Mutating a minibinder against a coral Apple domain protein

The target is an Apple domain-containing protein from stony corals (Scleractinia), and the sequence used may be only one domain of it. The site comprises a strand available for backbone pairing, a short helix and the surrounding loops.

Target sequence: MLWIFRYFLACVSFTNLVTAEDQCRIEINIRGMALKGFVFKRMTVTAPHNCDFLCEREISCQSYNFNRKEQICELNNRTKDARPENFRSDPAWFYIRRLNGRAPLGSIPELPARSCREIKASEGKDTVSNKYWLDPSGTGKAVLVYCDMNLEGKSSLRHR

Starting minibinder, 63 residues: MDKAEKLQAEFLEKLQELQANGASIEELRKLGDEYNAKGGNATPEEIDDKLIFRVKAPRPPKQ

Predicted starting complex, target first:
């Protein structure tokens, strides 16, 4: 039975399947870095793929830190993009972003954001304006807010 | 830290607190008015007897 890392298998299957080459992503892990302060679950595992599987089973999992030497898996409820100030050097660790089934930050009440800015940082240029769950105080009681993600002072000068 | 971002965070923290305590729509509108008077940009919208604020995501910092 072939064991398949999602990154690695997607790339291998891509080379066997004609049209998906542009969609293969090579953000598999970042050595020597970890996201600090957003771990919601920690356990011992034997390999990185076990940590990936555990993250995929958690609705709130956004990324994970893995320590190969200590065989520790830490599940994060943020990505490094959401909290770059917490993404720090830690030589024994690897950082891996969740690929499959990751809920956008703030899209569910189990995964509230601190602000509309955090959502935009987390999700990038494709972030849509919508209702989002925010918990700015970290109280566990989220509030539903409409985040307008469009920039003020539009640079659009096009005529139709 | 951006002053507009700090002001917005304070507004959202007070909003969360008021809603948790069962504040009326009138109380929530007053909070929004106070925020906007300080330079905030939150538009209240009533949907099904609930008040939802539309707020802006801040622009990315200039380099």
């Amino acid at each position: 039975m072939l064991w398949i890392f999602r990154y690695f298998l997607a790339c291998v299957s891509f080379t066997n399947l004609v049209t998906a080459e542009d969609q293969c992503r090579i953000e598999i892990n970042i050595r020597g870095m970890a996201l600090k302060g957003f771990v919601f679950k920690r356990m011992t595992v034997t390999a990185p793929h076990n940590c990936d599987f555990l993250c995929e089973r958690e609705i709130s999992c956004q990324s994970y830190n893995f320590n190969r030497k200590e065989q520790i898996c830490e599940l994060n409820n943020r990505t490094k993009d959401a909290r770059p100030e917490n993404f720090r050097s830690d030589p024994a660790w690897f950082y891996i972003r969740r690929l499959n089934g990751r809920a956008p930050l703030g899209s569910i009440p189990e995964l509230p954001a601190r602000s509309c800015r955090e959502i935009k940082a987390s999700e990038g240029k494709d972030t849509v304006s919508n209702k989002y769950w925010l918990d700015p105080s970290g109280t566990g009681k989220a509030v539903l807010v409409y985040c307008d993600m469009n920039l003020e002072g539009k640079s659009s000068l096009r005529h139709r | 830290m951006d002053k507009a971002e700090k002001l917005q965070a304070e507004f959202l923290e007070k909003l969360q607190e008021l809603q948790a305590n069962g504040a009326s729509i009138e109380e929530l509108r007053k909070l929004g008015d106070e925020y906007n008077a300080k330079g905030g940009n939150a538009t209240p919208e009533e949907i099904d007897d609930k008040l939802i604020f539309r707020v802006k995501a801040p622009r990315p910092p200039k380099q």

All structures and binding outcomes here are computed predictions, untested by experiment. Mutations are always in the binder, and residues numbered above 100 belong to the target.

Initially, Phe53 and Val55 in the binder's second strand form backbone hydrogen bonds along target Tyr146 and Asp148. The binder's first helix rests on Pro136 and Val143, while Asp2 and Glu5 form salt bridges with Arg117. Each design is made from the template, meaning the best design so far, and compared with it.

Design 1 carries R54Y in the second strand, where Arg54 lies against target Tyr146. The variant is predicted to bind far less tightly than the template. It has no reliable placement on the target, suggesting that a rigid, neutral ring substitutes poorly for flexible, charged arginine.

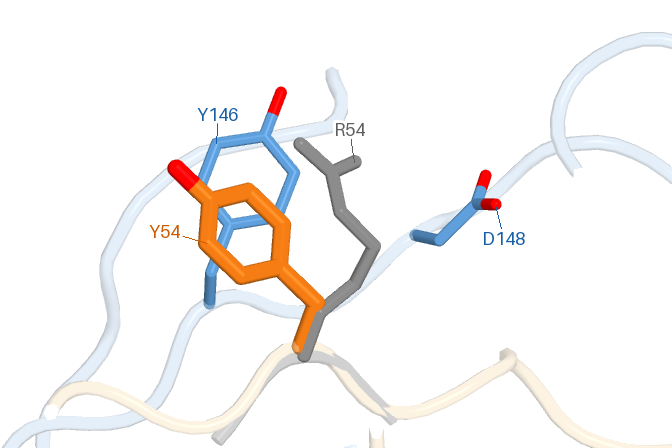
R54Y near target Tyr146 and Asp148, with the old side chain gray, the new one orange and target residues blue. In every panel, a dashed line is a polar contact in that particular model; the description keeps to bonds found in a majority of the models.

Design 2 combines E13F, F53Q and K56R. Glu13 in the first helix touches target Pro136, Phe53 pairs with Tyr146, and Lys56 grazes Asp148 and Glu152. Under these mutations, predicted affinity drops sharply. The binding mode becomes uncertain, and the loss cannot be assigned to any one change.

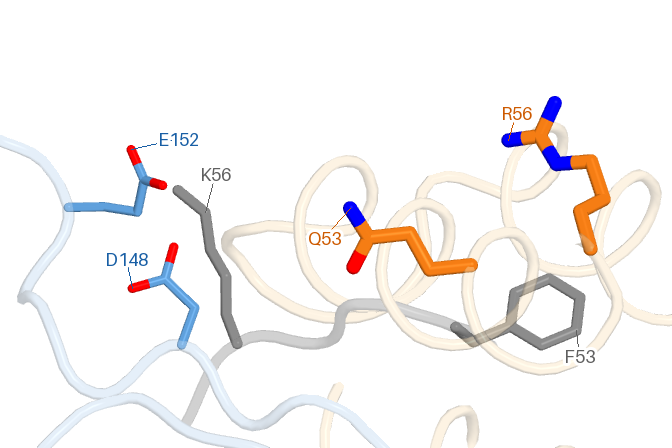
K56R and F53Q, overlaid on the template's pose, near target Asp148 and Glu152.

Design 3 makes L51I at a second-strand position with no persistent target contact. Computationally, it binds much more favorably than the template and replaces it. Ile51 also stays off the target, but Val55 gains contact with Cys116. Beta-branched residues suit strands, so isoleucine may steady the segment that pairs with the target.

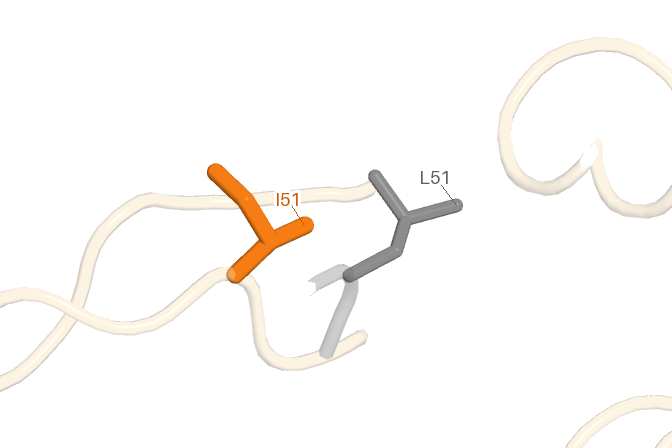
L51I, with no target residue close enough to draw.

Design 4 makes R54K. In the new template, Arg54 touches target Tyr146 and Asp148 and forms a salt bridge with the latter. The variant is predicted to bind far less tightly. Lys54 keeps Tyr146 but loses Asp148, and Val55 leaves Cys116, although Gln16 and Ala57 gain hydrogen bonds. Positive charge alone seems insufficient, and arginine's reach and broad guanidinium group probably matter.

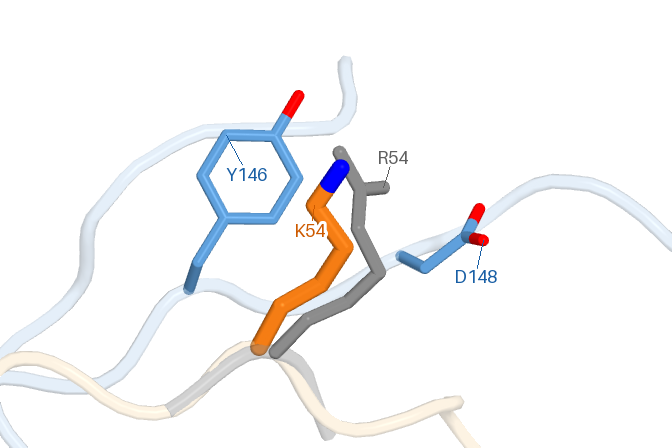
R54K beside target Tyr146 and Asp148.

Design 5 makes E13I, replacing a helix residue that hydrogen bonds to target Ser137. Predicted affinity moves downward. Ile13 rests against Pro136 and Ser137 without that bond, and Arg54 loses its salt bridge to Asp148. Nonpolar contact with this loop apparently does not repay the lost polar interactions.

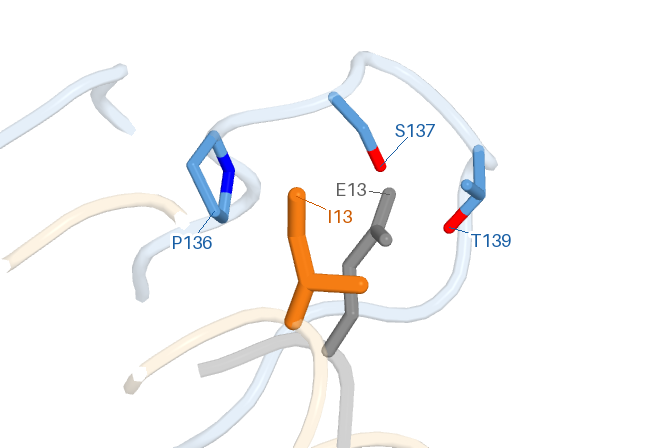
E13I beside target Pro136, Ser137 and Thr139.

Design 6 makes E45I in the first strand, where Glu45 has no lasting target contact. In the calculation it binds much less favorably than the template. Ile45 does not engage the target either, and Val55 loses Cys116. The contacts do little to explain so large an effect.

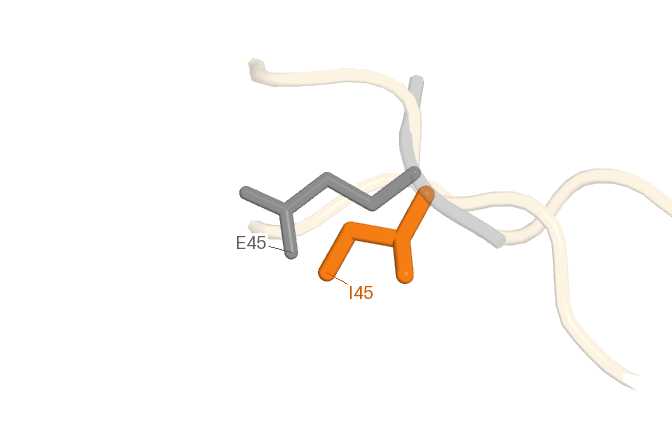
E45I, with no target residue within drawing range.

Design 7 combines E5G, D48Q and R54E. The old residues form salt bridges with target Arg117, Lys131 and Asp148, respectively. The variant is expected to bind far less tightly, and no dependable complex emerges. Glu54 may repel Asp148 and glycine may loosen the helix, but these effects are not separated.

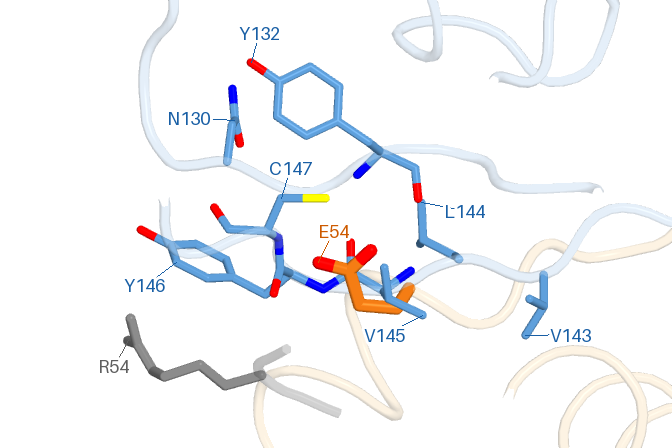
R54E, overlaid on the template's pose, with target residues including Tyr132 and Val143 through Cys147.

Design 8 makes P58L in the loop after the second strand, where the template's Pro58 has no consistent target contact. Computed affinity falls. Leu58 touches Arg117 and hydrogen bonds to it through the backbone, and Ala57 gains contacts too. However, Ile52 loses Leu144 and Tyr146, and Arg54 fits less closely against Asp148. The loop may gain its grip at the strand's expense.

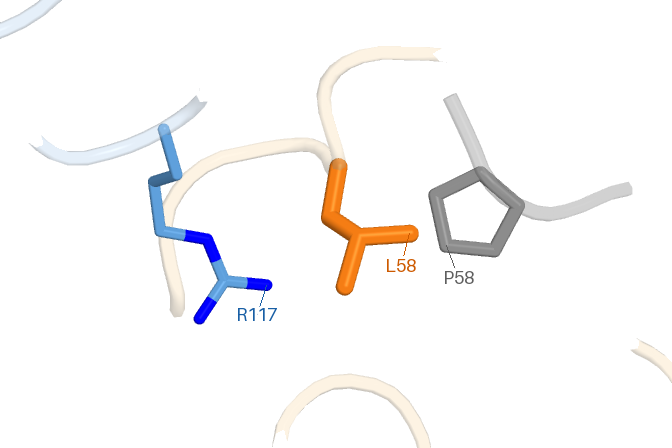
P58L near target Arg117, with the old binder overlaid on the new pose.

Design 9 combines Q8L, I52Y and R54W. Gln8 in the first helix brushes target Ser115, Ile52 sits against Lys131, Leu144, Val145 and Tyr146, and Arg54 engages Tyr146 and Asp148. Modelled binding compares very unfavorably with the template's. The binder cannot be placed reliably. Large rings may crowd the paired strands, though losing Arg54 could suffice.

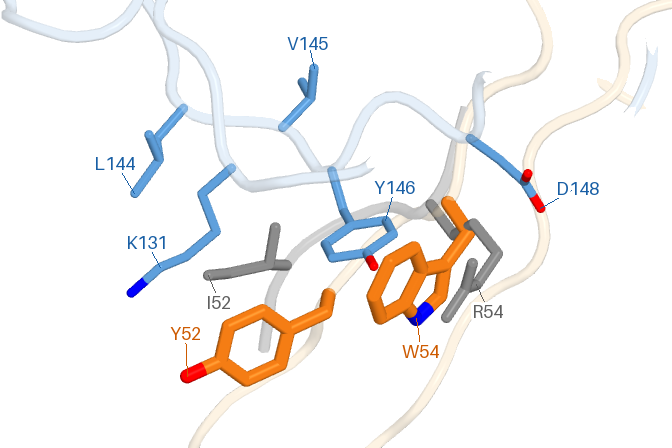
I52Y and R54W, overlaid on the template's pose, near target Lys131, Leu144, Val145, Tyr146 and Asp148.

Design 10 combines D2E, Q16R and K56Y. Asp2 pairs with target Arg117, Gln16 in the first helix touches Lys141 and Val143, and Lys56 touches Asp148. The variant is predicted to bind far less tightly. Glu2 loses the salt bridge, Arg16 keeps the same neighbors, Tyr56 adds Leu151, and Val55 leaves Cys116. The lost bridge and a positive charge near Lys141 may both contribute.

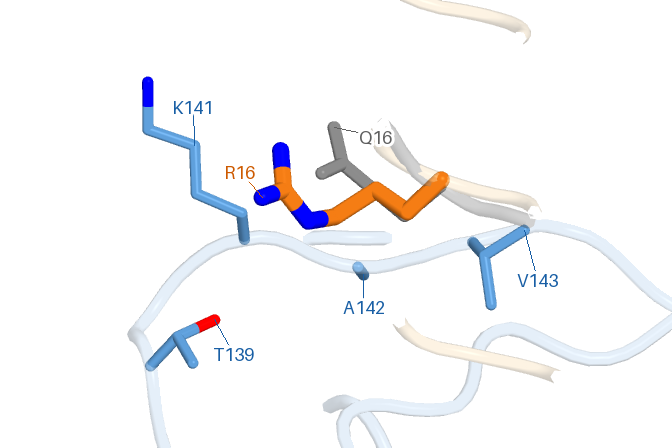
Q16R beside target Thr139, Lys141, Ala142 and Val143.

Design 11 makes A20K at a first-helix position without sustained target contact. Predicted affinity declines. Lys20 finds no partner, and contacts shift elsewhere: Arg59 gains a salt bridge to Glu152, while Gln16 loses Lys141 and Ile52 loses Tyr146. Repulsion from nearby Lys141 is one possible cause.

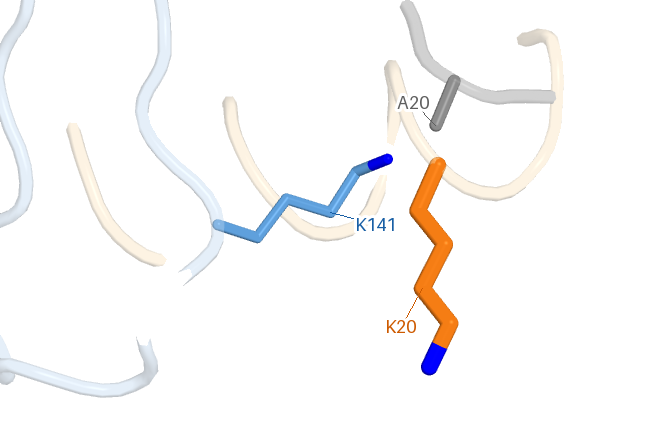
A20K near target Lys141.

Design 12 combines E5Q, L15F and Q19L along the first helix. Glu5 pairs with target Arg117, Leu15 rests on Val143, and Gln19 just reaches that valine. Computationally, it binds much less favorably than the template, with no clear binding mode. Neutralizing Glu5 and adding bulk beside Val143 are both plausible costs.

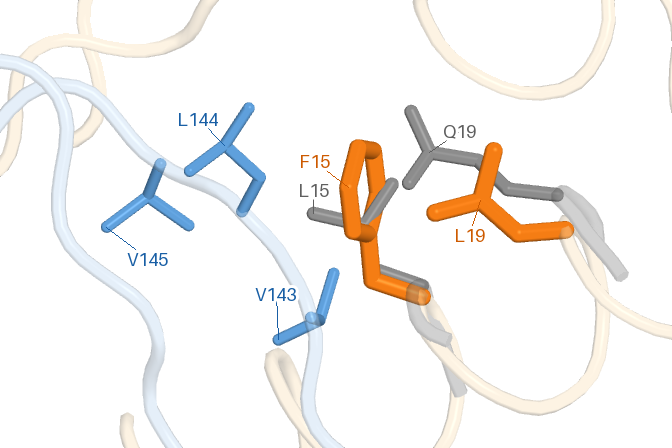
Q19L and L15F, overlaid on the template's pose, near target Val143, Leu144 and Val145.

Design 13 combines Q16R, I47D and V55I. Gln16 touches target Lys141 and Val143, Ile47 in the first strand touches Tyr146, and Val55's side chain meets Cys116 and Val145. The variant is predicted to bind less tightly. Ile55 preserves valine's contacts, Asp47 trades Tyr146 for a salt bridge with Lys131, and Arg16 adds Ala142 but sits close to the like-charged Lys141. Repulsion and lost nonpolar contact may outweigh the new bridge.

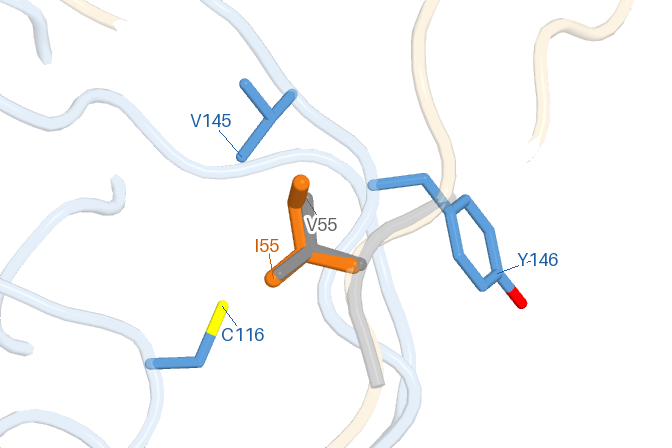
V55I beside target Cys116, Val145 and Tyr146.

Design 14 combines D2Q, Q16L and I52V. Asp2 pairs with target Arg117, Gln16 meets Lys141 and Val143, and Ile52 covers Lys131 and Leu144 through Tyr146. Modelled affinity falls steeply. The complex is too uncertain to read, but removing a charge, a polar amide and some nonpolar bulk could weaken separate parts of the interface together.

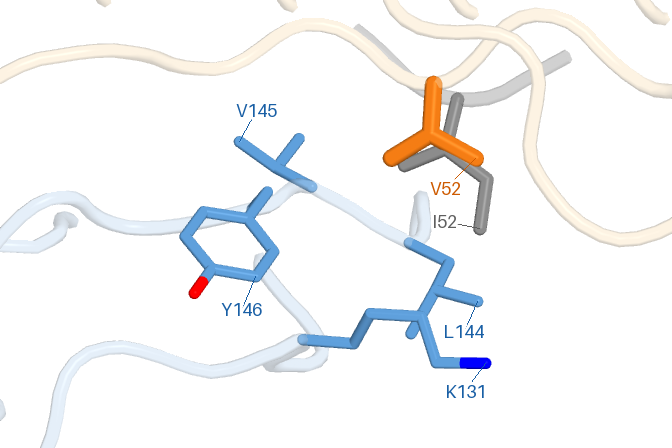
I52V beside target Lys131, Leu144, Val145 and Tyr146.

Design 15 combines D2W, L15F and F53I. The old residues contact target Arg117, Val143 and the Tyr146 backbone, respectively. Computed binding is far less favorable than the template's, and no trustworthy arrangement is found. Tryptophan cannot replace the salt bridge, though either of the other mutations may also contribute.

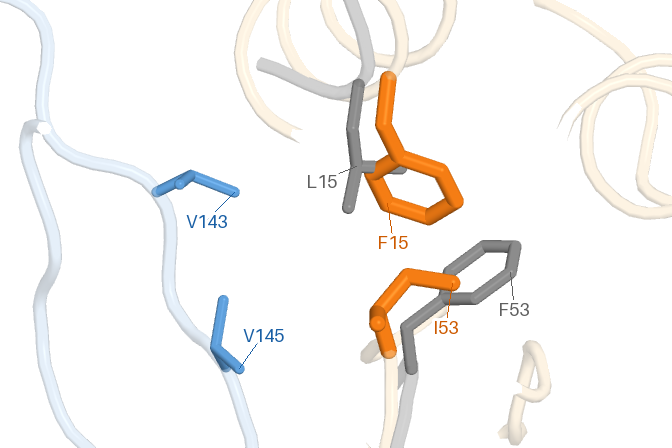
F53I and L15F near target Val143 and Val145.

Design 16 combines E13K, L15K and Q16M. Glu13 hydrogen bonds to target Ser137, Leu15 touches Val143, and Gln16 touches Lys141 and Val143. The variant is expected to bind far less tightly. Its position on the target is unresolved. The added lysines probably suit neither nonpolar Val143 nor positive Lys141.

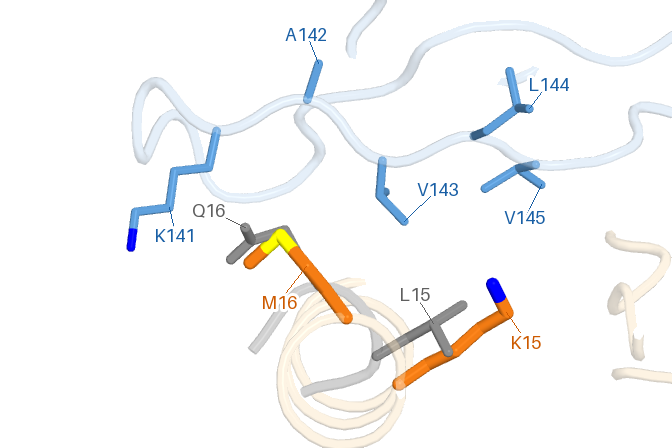
Q16M and L15K near target Lys141 through Val145.

Design 17 combines A9L, Q19T and E45I. In the first helix, Ala9 touches target Pro136 and Gln19 skims Val143, while Glu45 has no regular target partner. Predicted affinity moves upward, and this design becomes the template. Leu9 reaches Arg114 and Thr19 settles against Val143. Leu12 gains Ser115 and Gln16 gains a hydrogen bond to Asp135, though Gln16 lies less closely against Lys141 and Ile52 loses Tyr146. The helix may seat better, but no single mutation can take the credit. E45I alone is strongly unfavorable, so its effect is either outweighed or altered here.

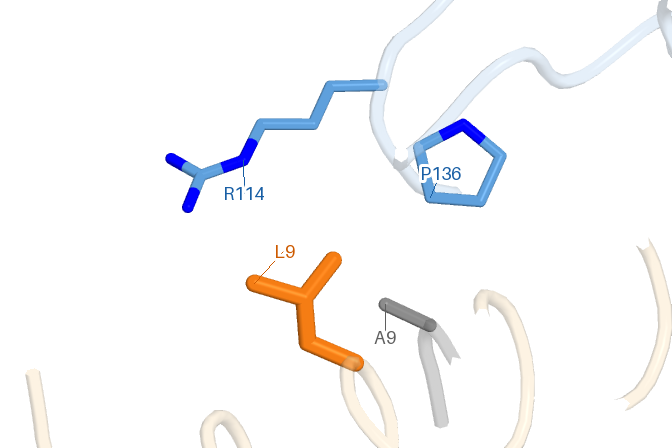
A9L beside target Arg114 and Pro136.

Design 17 is the best overall. It carries A9L, Q19T, E45I and L51I, has a confidently modelled interface, and is predicted to bind far better than the starting design.

Final sequence: MDKAEKLQLEFLEKLQELTANGASIEELRKLGDEYNAKGGNATPIEIDDKIIFRVKAPRPPKQ

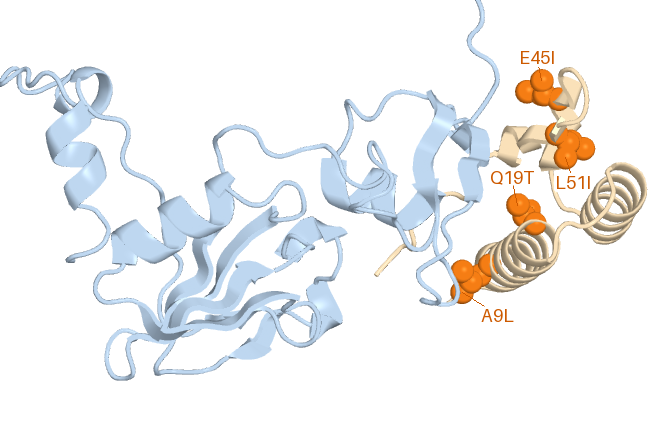
The final complex, with the target pale blue, the binder pale orange and side chains that differ from the start as orange spheres.

The predictions favor a binder that extends the target's sheet, with the backbones of Phe53, Val55 and Ala57 bonded along target Tyr146 and Asp148. Branched nonpolar side chains at binder positions 52 and 55 cover Leu144 and Val145, and isoleucine is preferred to leucine at 51, perhaps as strand support. Position 54 favors arginine, which lies on Tyr146 and, along with Lys56, forms a salt bridge to Asp148.

At the binder's other end, the favored design keeps acidic residues at 2 and 5 for target Arg117, leucine at 12 against Leu134, Pro136 and Val145, and glutamate at 13 beside Pro136. Glutamine at 16 hydrogen bonds to Asp135, Ser137 and Thr139. Leucine at 9 and threonine at 19 add contacts, although they are tested only in combination.

The predictions argue against replacing Arg54, even with lysine, adding positive charge near target Lys141, or introducing isoleucine at 13 or leucine at 58. Combinations that alter Asp2, Glu5, Leu15, Gln16, Ile52 or Phe53 also fare poorly, though their individual costs are unknown. Positions away from the target deserve care too, since single mutations at 45 and 51 shift predicted binding greatly.